Designing a minibinder for an actinomycete 4-hydroxybenzoyl-CoA thioesterase

The starting design is a 90-residue minibinder that lays its sixth strand along a strand of its target, a 4-hydroxybenzoyl-CoA thioesterase from Actinomycetes. All structures and effects on binding here are computed, not measured, and may be mistaken.

Target: MTATTDPGDHFAYRHTVAFAETDLCGTADYVTYMNWQGRCRREFLREAFGLAEEGADGTRLFTLQVDCELLEVVKALDQLSIRMRVADIGHTEFDLVFEYVKEDGEVLVARGRQRVAVMSGPPTAPVPALIPDVLARALALYAAGSRPSAGRQI

Starting design: MEFERPSVEAFAEDLRLKIGIFLSSDDEVEVEVEVKSEVEVEVEPKVKRDPEGYVEVTVILHIEPENGYKYPLIISLRFNKSFLLFFRLV

A model of the two together, with the target as the first chain:
Amino acid sequence: MTATTDPGDHFAYRHTVAFAETDLCGTADYVTYMNWQGRCRREFLREAFGLAEEGADGTRLFTLQVDCELLEVVKALDQLSIRMRVADIGHTEFDLVFEYVKEDGEVLVARGRQRVAVMSGPPTAPVPALIPDVLARALALYAAGSRPSAGRQI
Amino acid sequence: MEFERPSVEAFAEDLRLKIGIFLSSDDEVEVEVEVKSEVEVEVEPKVKRDPEGYVEVTVILHIEPENGYKYPLIISLRFNKSFLLFFRLV
């Protein structure tokens, strides 16, 4: 999955654009680009520790911010690599940074970013909670490939 | 003959209407949250006119749980104006 020597280690979610994801013009709607961030995040969480949707302890992930920059249109059957890295890890919040690459020609077609908060408590009264250790370790694997193990730092 | 090109304002409204779809695709949130405050849409998007014609549209939702931490949900899209030709707006 991840490169061992690349300073920009990332989690990759591969997705082939489905016809159902395109509109009458044959291209993906802009909302669909944002949905692909969610799919990539879900796959990361599932692969990293097998569970992270509503957690066993009632901890949940709330999305506070979603950014997406559209660079190129994509159409049905395009093969995309949604590449995710982690940034700005705090005590209760972290950022996910996305690059969408069309694998034919390695064309960057979009960029994205999310700010995610960890919450606990009843659904009617959520409060910020510390990032659980299991999640923190998984996030660290993809945190700033230019930081601890890749040898590059700003 | 004229093309009816979507305006940035029409796009911002379309995004606001589709936010429900976007939120439901976020599998990390399964919360019945009472949202009583107005949805604050910046009708005049923070448009940074540059020579290449990029547009940035931001929609801000203010989420107010019944008893708990109030937080915003901020959604931003940035694109070259030529993308408006590919969007089918409501």

Binder I74, S76 and R78 pair through their backbones with target L64, V66, C68 and L70. The binder's second strand meets the target helix carrying Y30 and M34, its own helix covers target L70 to V73, and one of its loops reaches target T124 to P128. Each round mutates the reference, meaning the best design so far.

1. F11P+K18L+V31A+L77A is predicted to bind far more weakly than the starting design. No reliable pose emerges. The mutations remove the salt bridge from binder K18 to target D29 and shrink side chains that met target Y30, M34, F62 and C68. Lost nonpolar contact is a plausible cause, but no single mutation can be blamed.

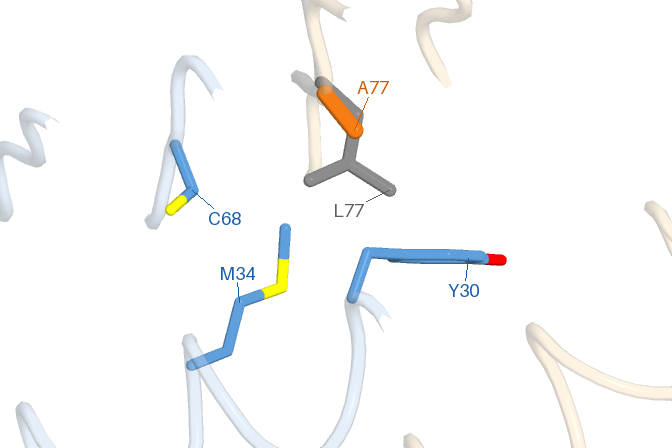
L77A beside target Y30, M34 and C68, with the old side chain gray, the new one orange and target residues blue. Dashes in these pictures mark polar contacts in a single prediction; the text counts only contacts that most of the models share.

2. E30G+Y69W scores level with the reference. Binder position 30 has no lasting contact either way. In the binder loop, tryptophan keeps the tyrosine's contact with target M119 and gains L64, but gives up P128 and a backbone hydrogen bond to P126, apparently an even trade.

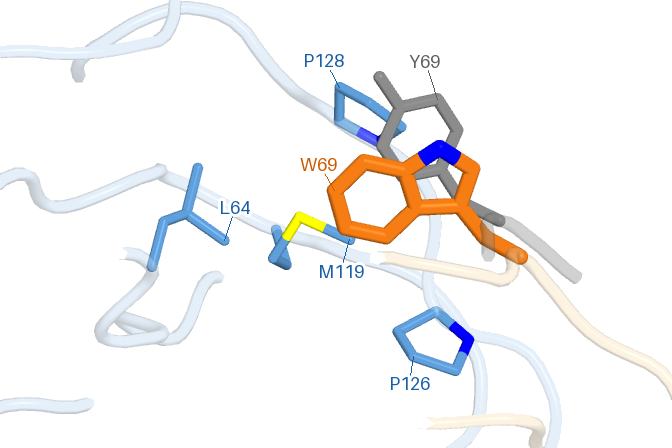
Y69W with target L64, M119, P126 and P128.

3. With K18R+I74L, predicted affinity is essentially unchanged. Arginine preserves the positive charge that pairs with target D29. Leucine preserves the strand's hydrogen bonds to target L64 and V66, which use only backbone atoms, and still lies against target Q65.

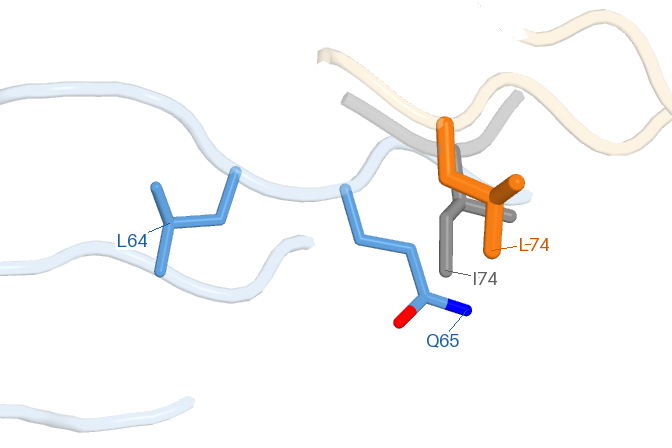
I74L with target L64 and Q65.

4. V31G+N67A+F79Y+F83R also scores about the same. The pose moves, binder position 31 leaves target F62, and positions 67 and 79 only graze target T124 and L70. Binder R83 exchanges the phenylalanine's broad contact with target L70 to V73 for a salt bridge to E72, which may offset the losses.

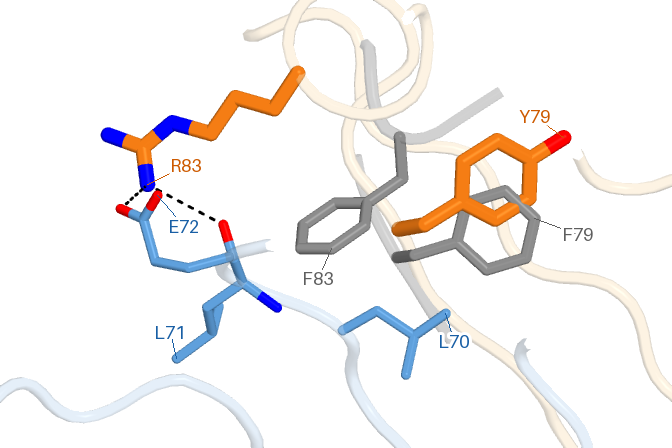
F83R and F79Y near target L70, L71 and E72, with the old binder laid onto the new pose.

5. F3R+E13Q is predicted to bind far more tightly. Binder position 3 remains out of contact, but Q13, in a loop, now rests against target F62 and hydrogen-bonds to the backbone of T63. A neutral amide may suit this partly nonpolar spot better than a carboxylate, although neither mutation is tested alone. The binder also resettles: its I19 and I21 replace F11, D14 and L15 at target Y30, and its V8 reaches target V31. This becomes the reference.

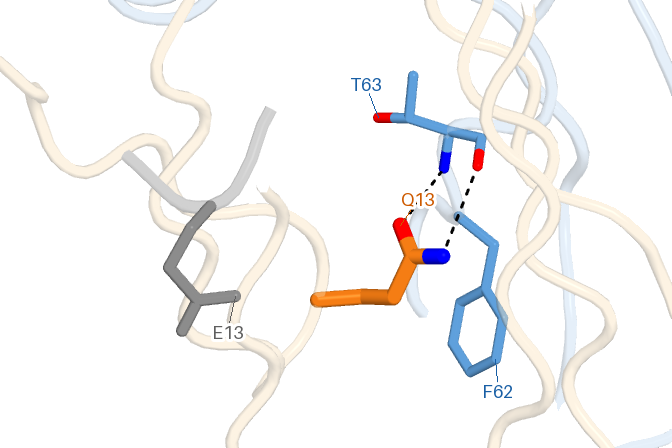
E13Q with target F62 and T63, the old binder laid onto the new pose.

6. V8L+I21L scores far below the new reference. Neither leucine keeps its predecessor's contact, with target V31 and Y30 respectively, and binder F11, D14 and L15 return to target Y30. Losing the arrangement gained in round 5 probably explains the drop.

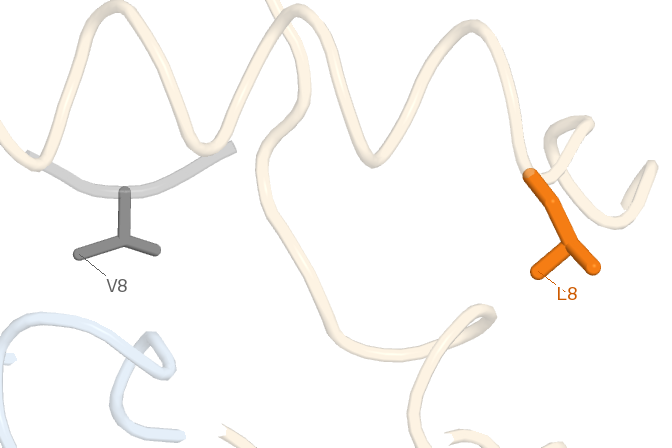
V8L, with the old binder laid onto the new pose and no target residue close enough to draw.

7. Predicted affinity is much lower for E9A+E66R+G68I+L73I. On the binder's pairing strand, I73 only brushes target T63 and L64, where leucine sat firmly. The other mutated sites had marginal contacts, but replacing a loop glycine with isoleucine could restrict the backbone. The pose shifts, and binder I21 loses its hydrogen bond to target Y30.

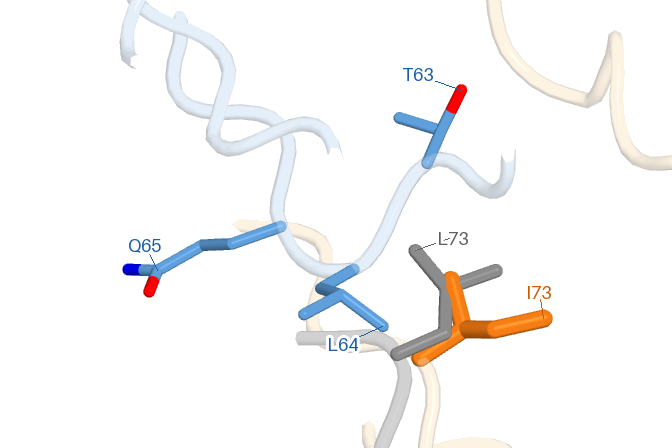
L73I with target T63, L64 and Q65.

8. D14L+P65A+P72T+F86Y makes no appreciable difference to predicted binding. Binder position 14 swaps a salt bridge with target R60 for nonpolar contact with target F62 and T124. Binder A65 keeps target P126 but loses T124, while binder Y86 keeps target V73 and adds T27. Gains and losses seem to balance.

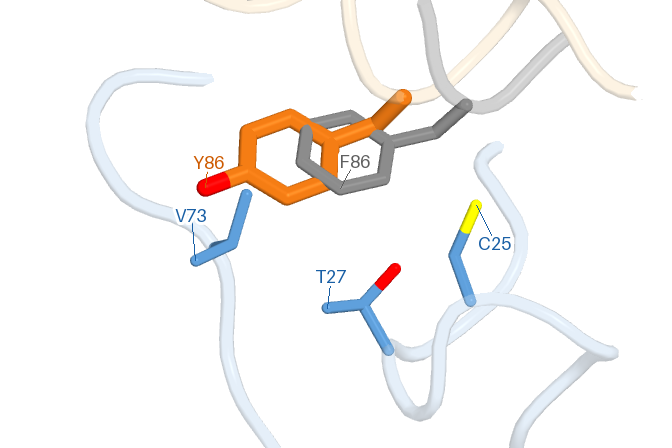
F86Y with target C25, T27 and V73.

9. D14W+Y69R+L73Q+F83L is predicted to bind far worse. The model finds no dependable placement. Arginine and glutamine bring polar groups to binder sites that faced target M119, P128 and L64, a likely mismatch. The bridge to target R60 and the ring against target L70 to V73 also go, so the cause may be shared.

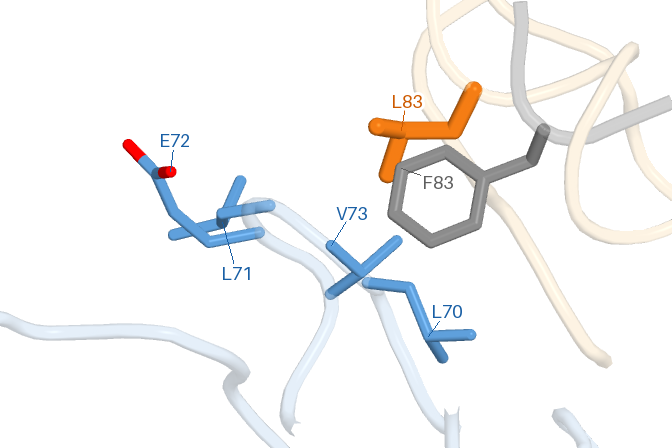
F83L with target L70, L71, E72 and V73.

10. I19M+F87M scores far below the reference. Binder M87 still touches target Y30, but binder positions 19 and 21 lose their backbone hydrogen bonds to it. Binder D14 and K18 resume their starting contacts, suggesting another retreat toward the original pose.

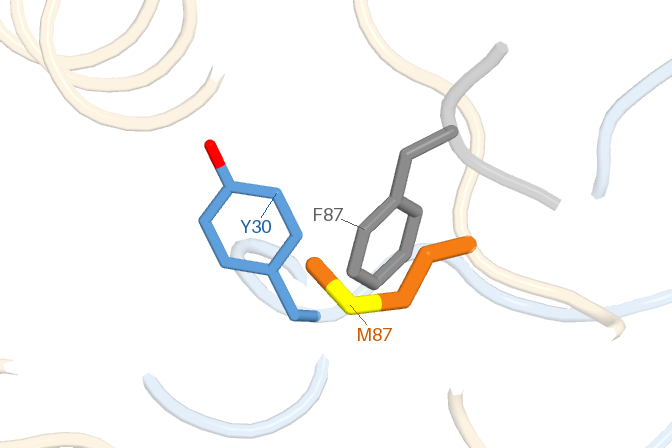
F87M with target Y30.

11. V8L+F11E+K36E+V39L is predicted to bind better and becomes the reference. Binder L8 meets target M34 in place of V31, and binder L39 keeps the contact with target T124. Binder A12 and E66 gain contacts with target F62 and T124, while neither new glutamate has a steady partner. Snugger nonpolar packing may contribute, but the credit belongs to the set. V8L is evidently acceptable here, which casts suspicion on I21L in round 6.

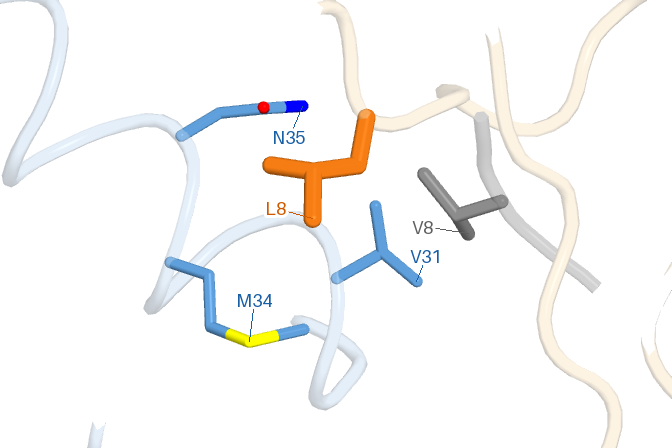
V8L with target V31, M34 and N35, the old binder laid onto the new pose.

12. D14A+P72T leaves predicted affinity about where it was. Alanine touches target P123 just as aspartate did, and binder position 72 stays peripheral. With round 8, this suggests that the charge at binder position 14 is dispensable.

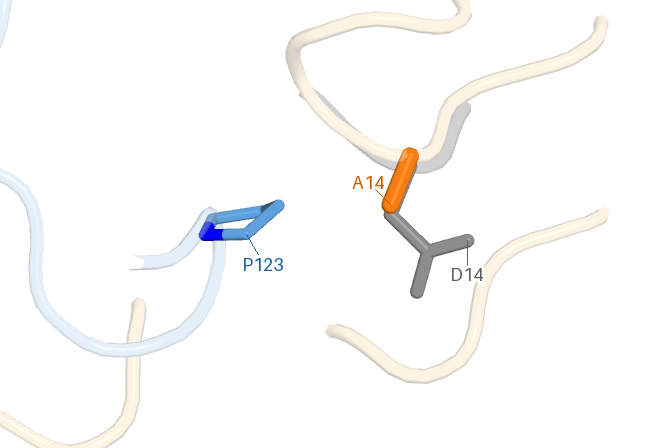
D14A with target P123.

13. P6A+L39W+P65K+F83L is predicted to bind much more weakly. Binder A6 loses target V31, W39 loses target T124, and L83 retains only target L71 from the stretch that phenylalanine covered. In the shifted pose, binder A12 and Q13 also leave target F62. F83L has now appeared in two large declines, though never alone.

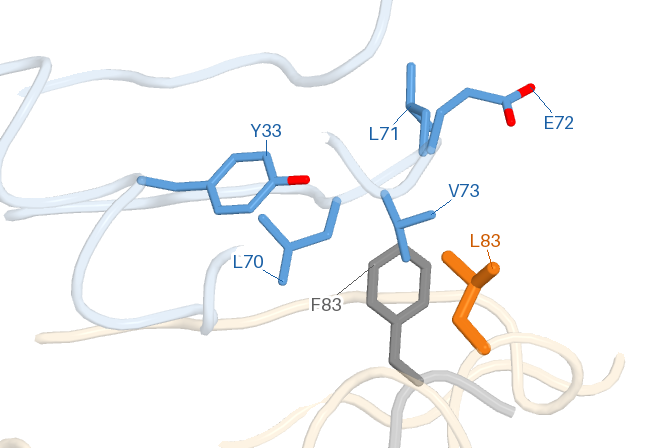
F83L with target Y33, L70, L71, E72 and V73.

14. L8G+L77D+R78E+F87E scores far lower. No credible complex is modelled. Glycine removes the side chain that met target M34, and carboxylates replace the nonpolar groups at binder 77 and 87, beside target Y30. Binder E78 would also face target E69, turning a salt bridge into probable repulsion.

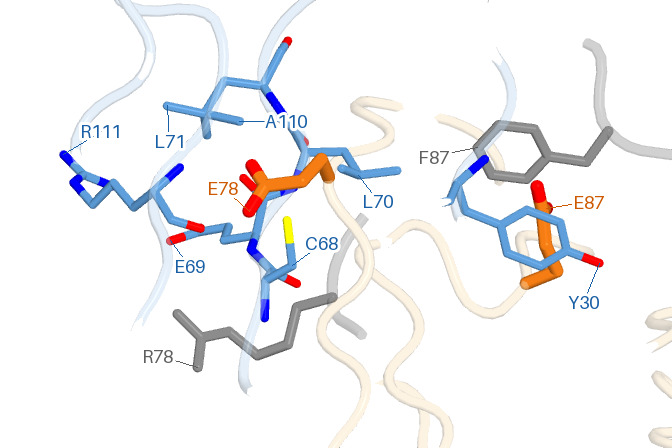
F87E and R78E near target Y30, C68, E69 and L70, with the variant laid onto the earlier design's pose.

15. P65A+P72T is predicted to bind about as well as the reference. Alanine stays against target P126, although binder positions 65 and 67 both lose contact with target T124. As in round 8, neither proline appears essential.

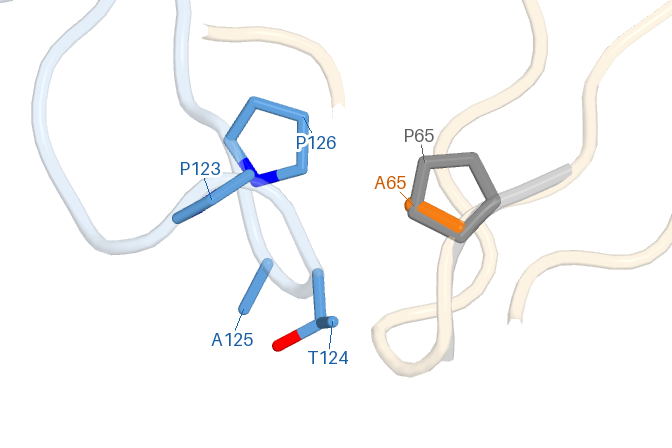
P65A with target P123, T124, A125 and P126.

16. For A12E+I19M+E66Q+R78Y, predicted affinity holds steady. Binder E12 leaves target F62 for R60 and the backbone of L61, and Q66 keeps its hold on target T124. Binder Y78 gives up the salt bridge to target E69 but maintains the strand pairing. Binder M19 keeps its bond to target Y30 this time, so the decline in round 10 may reflect F87M or the different background.

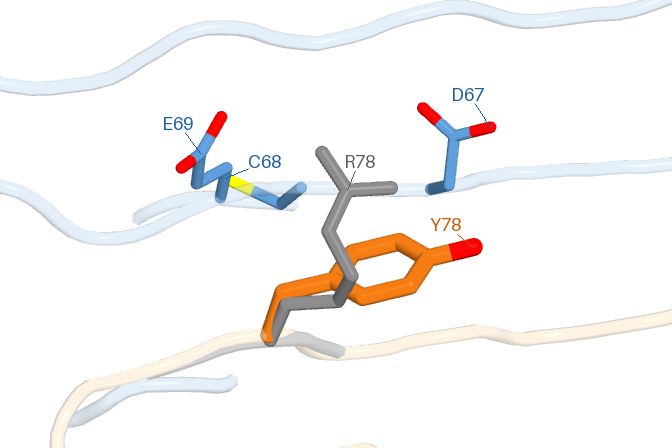
R78Y with target D67, C68 and E69.

17. R5E+S76Q scores on a par with the reference. Binder position 5 has no regular partner with either charge. Glutamine keeps the serine's backbone bonds to target V66 and C68 and its contact with D67, again suggesting latitude in the side chains that supply the pairing.

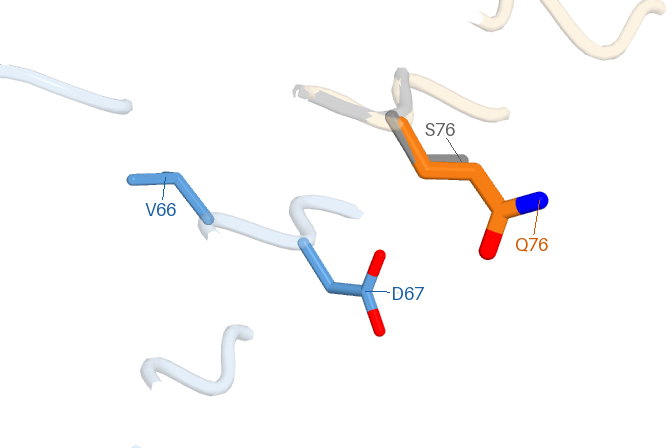
S76Q with target V66 and D67.

18. I21K+L85I is predicted to bind far worse. Lysine loses both the packing and the backbone hydrogen bond that isoleucine made with target Y30, while binder position 85 loses only a glancing contact with target C25. The pose shifts, and binder L15 and K18 regain starting contacts. Together with round 6, this points to binder I21 as a likely anchor.

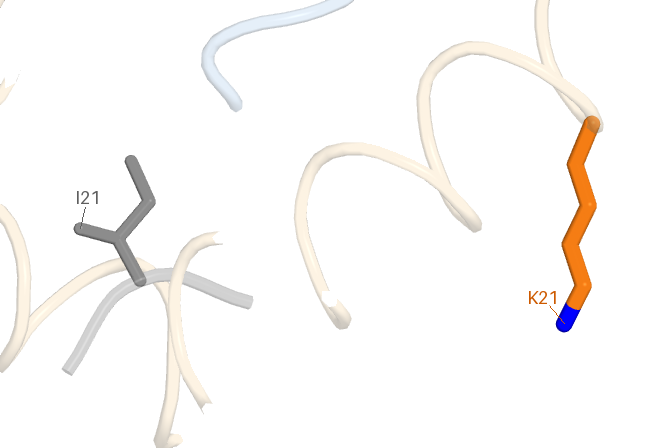
I21K, with the old binder laid onto the new pose and no target residue close enough to draw.

The best design overall comes from round 11 and carries F3R+V8L+F11E+E13Q+K36E+V39L. It scores far above the start and has a confidently predicted interface.

Final design: MERERPSLEAEAQDLRLKIGIFLSSDDEVEVEVEVESELEVEVEPKVKRDPEGYVEVTVILHIEPENGYKYPLIISLRFNKSFLLFFRLV

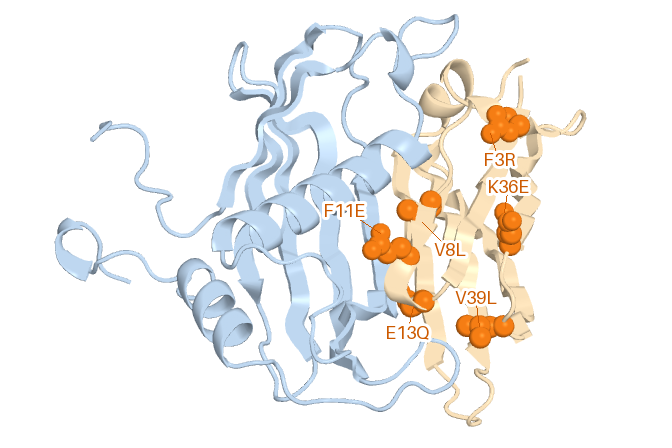
The whole final complex, with the target pale blue, the binder pale orange and side chains that differ from the start as orange spheres.

The predictions favor a binder that pairs with target L64 to L70 through its backbone at positions 74, 76 and 78, where the side chain can vary. Around that strand they favor nonpolar groups: binder L73 against target L64, L8 and L77 against target M34, and I21 and F87 against target Y30. Aromatic rings suit binder position 69, by target M119, and positions 83 and 86, by target V73, although arginine at 83 is tolerated in one early combination. The preferred pose also has a neutral glutamine at binder 13, meeting target F62 and T63, and a binder loop hydrogen-bonded to target T124.

Individual salt bridges appear negotiable, as do the prolines at binder 65 and 72. The predictions argue against replacing binder I21, shrinking or charging L77, putting leucine at 83, or setting an acid opposite target E69. Because every round combines mutations, these preferences remain inferences.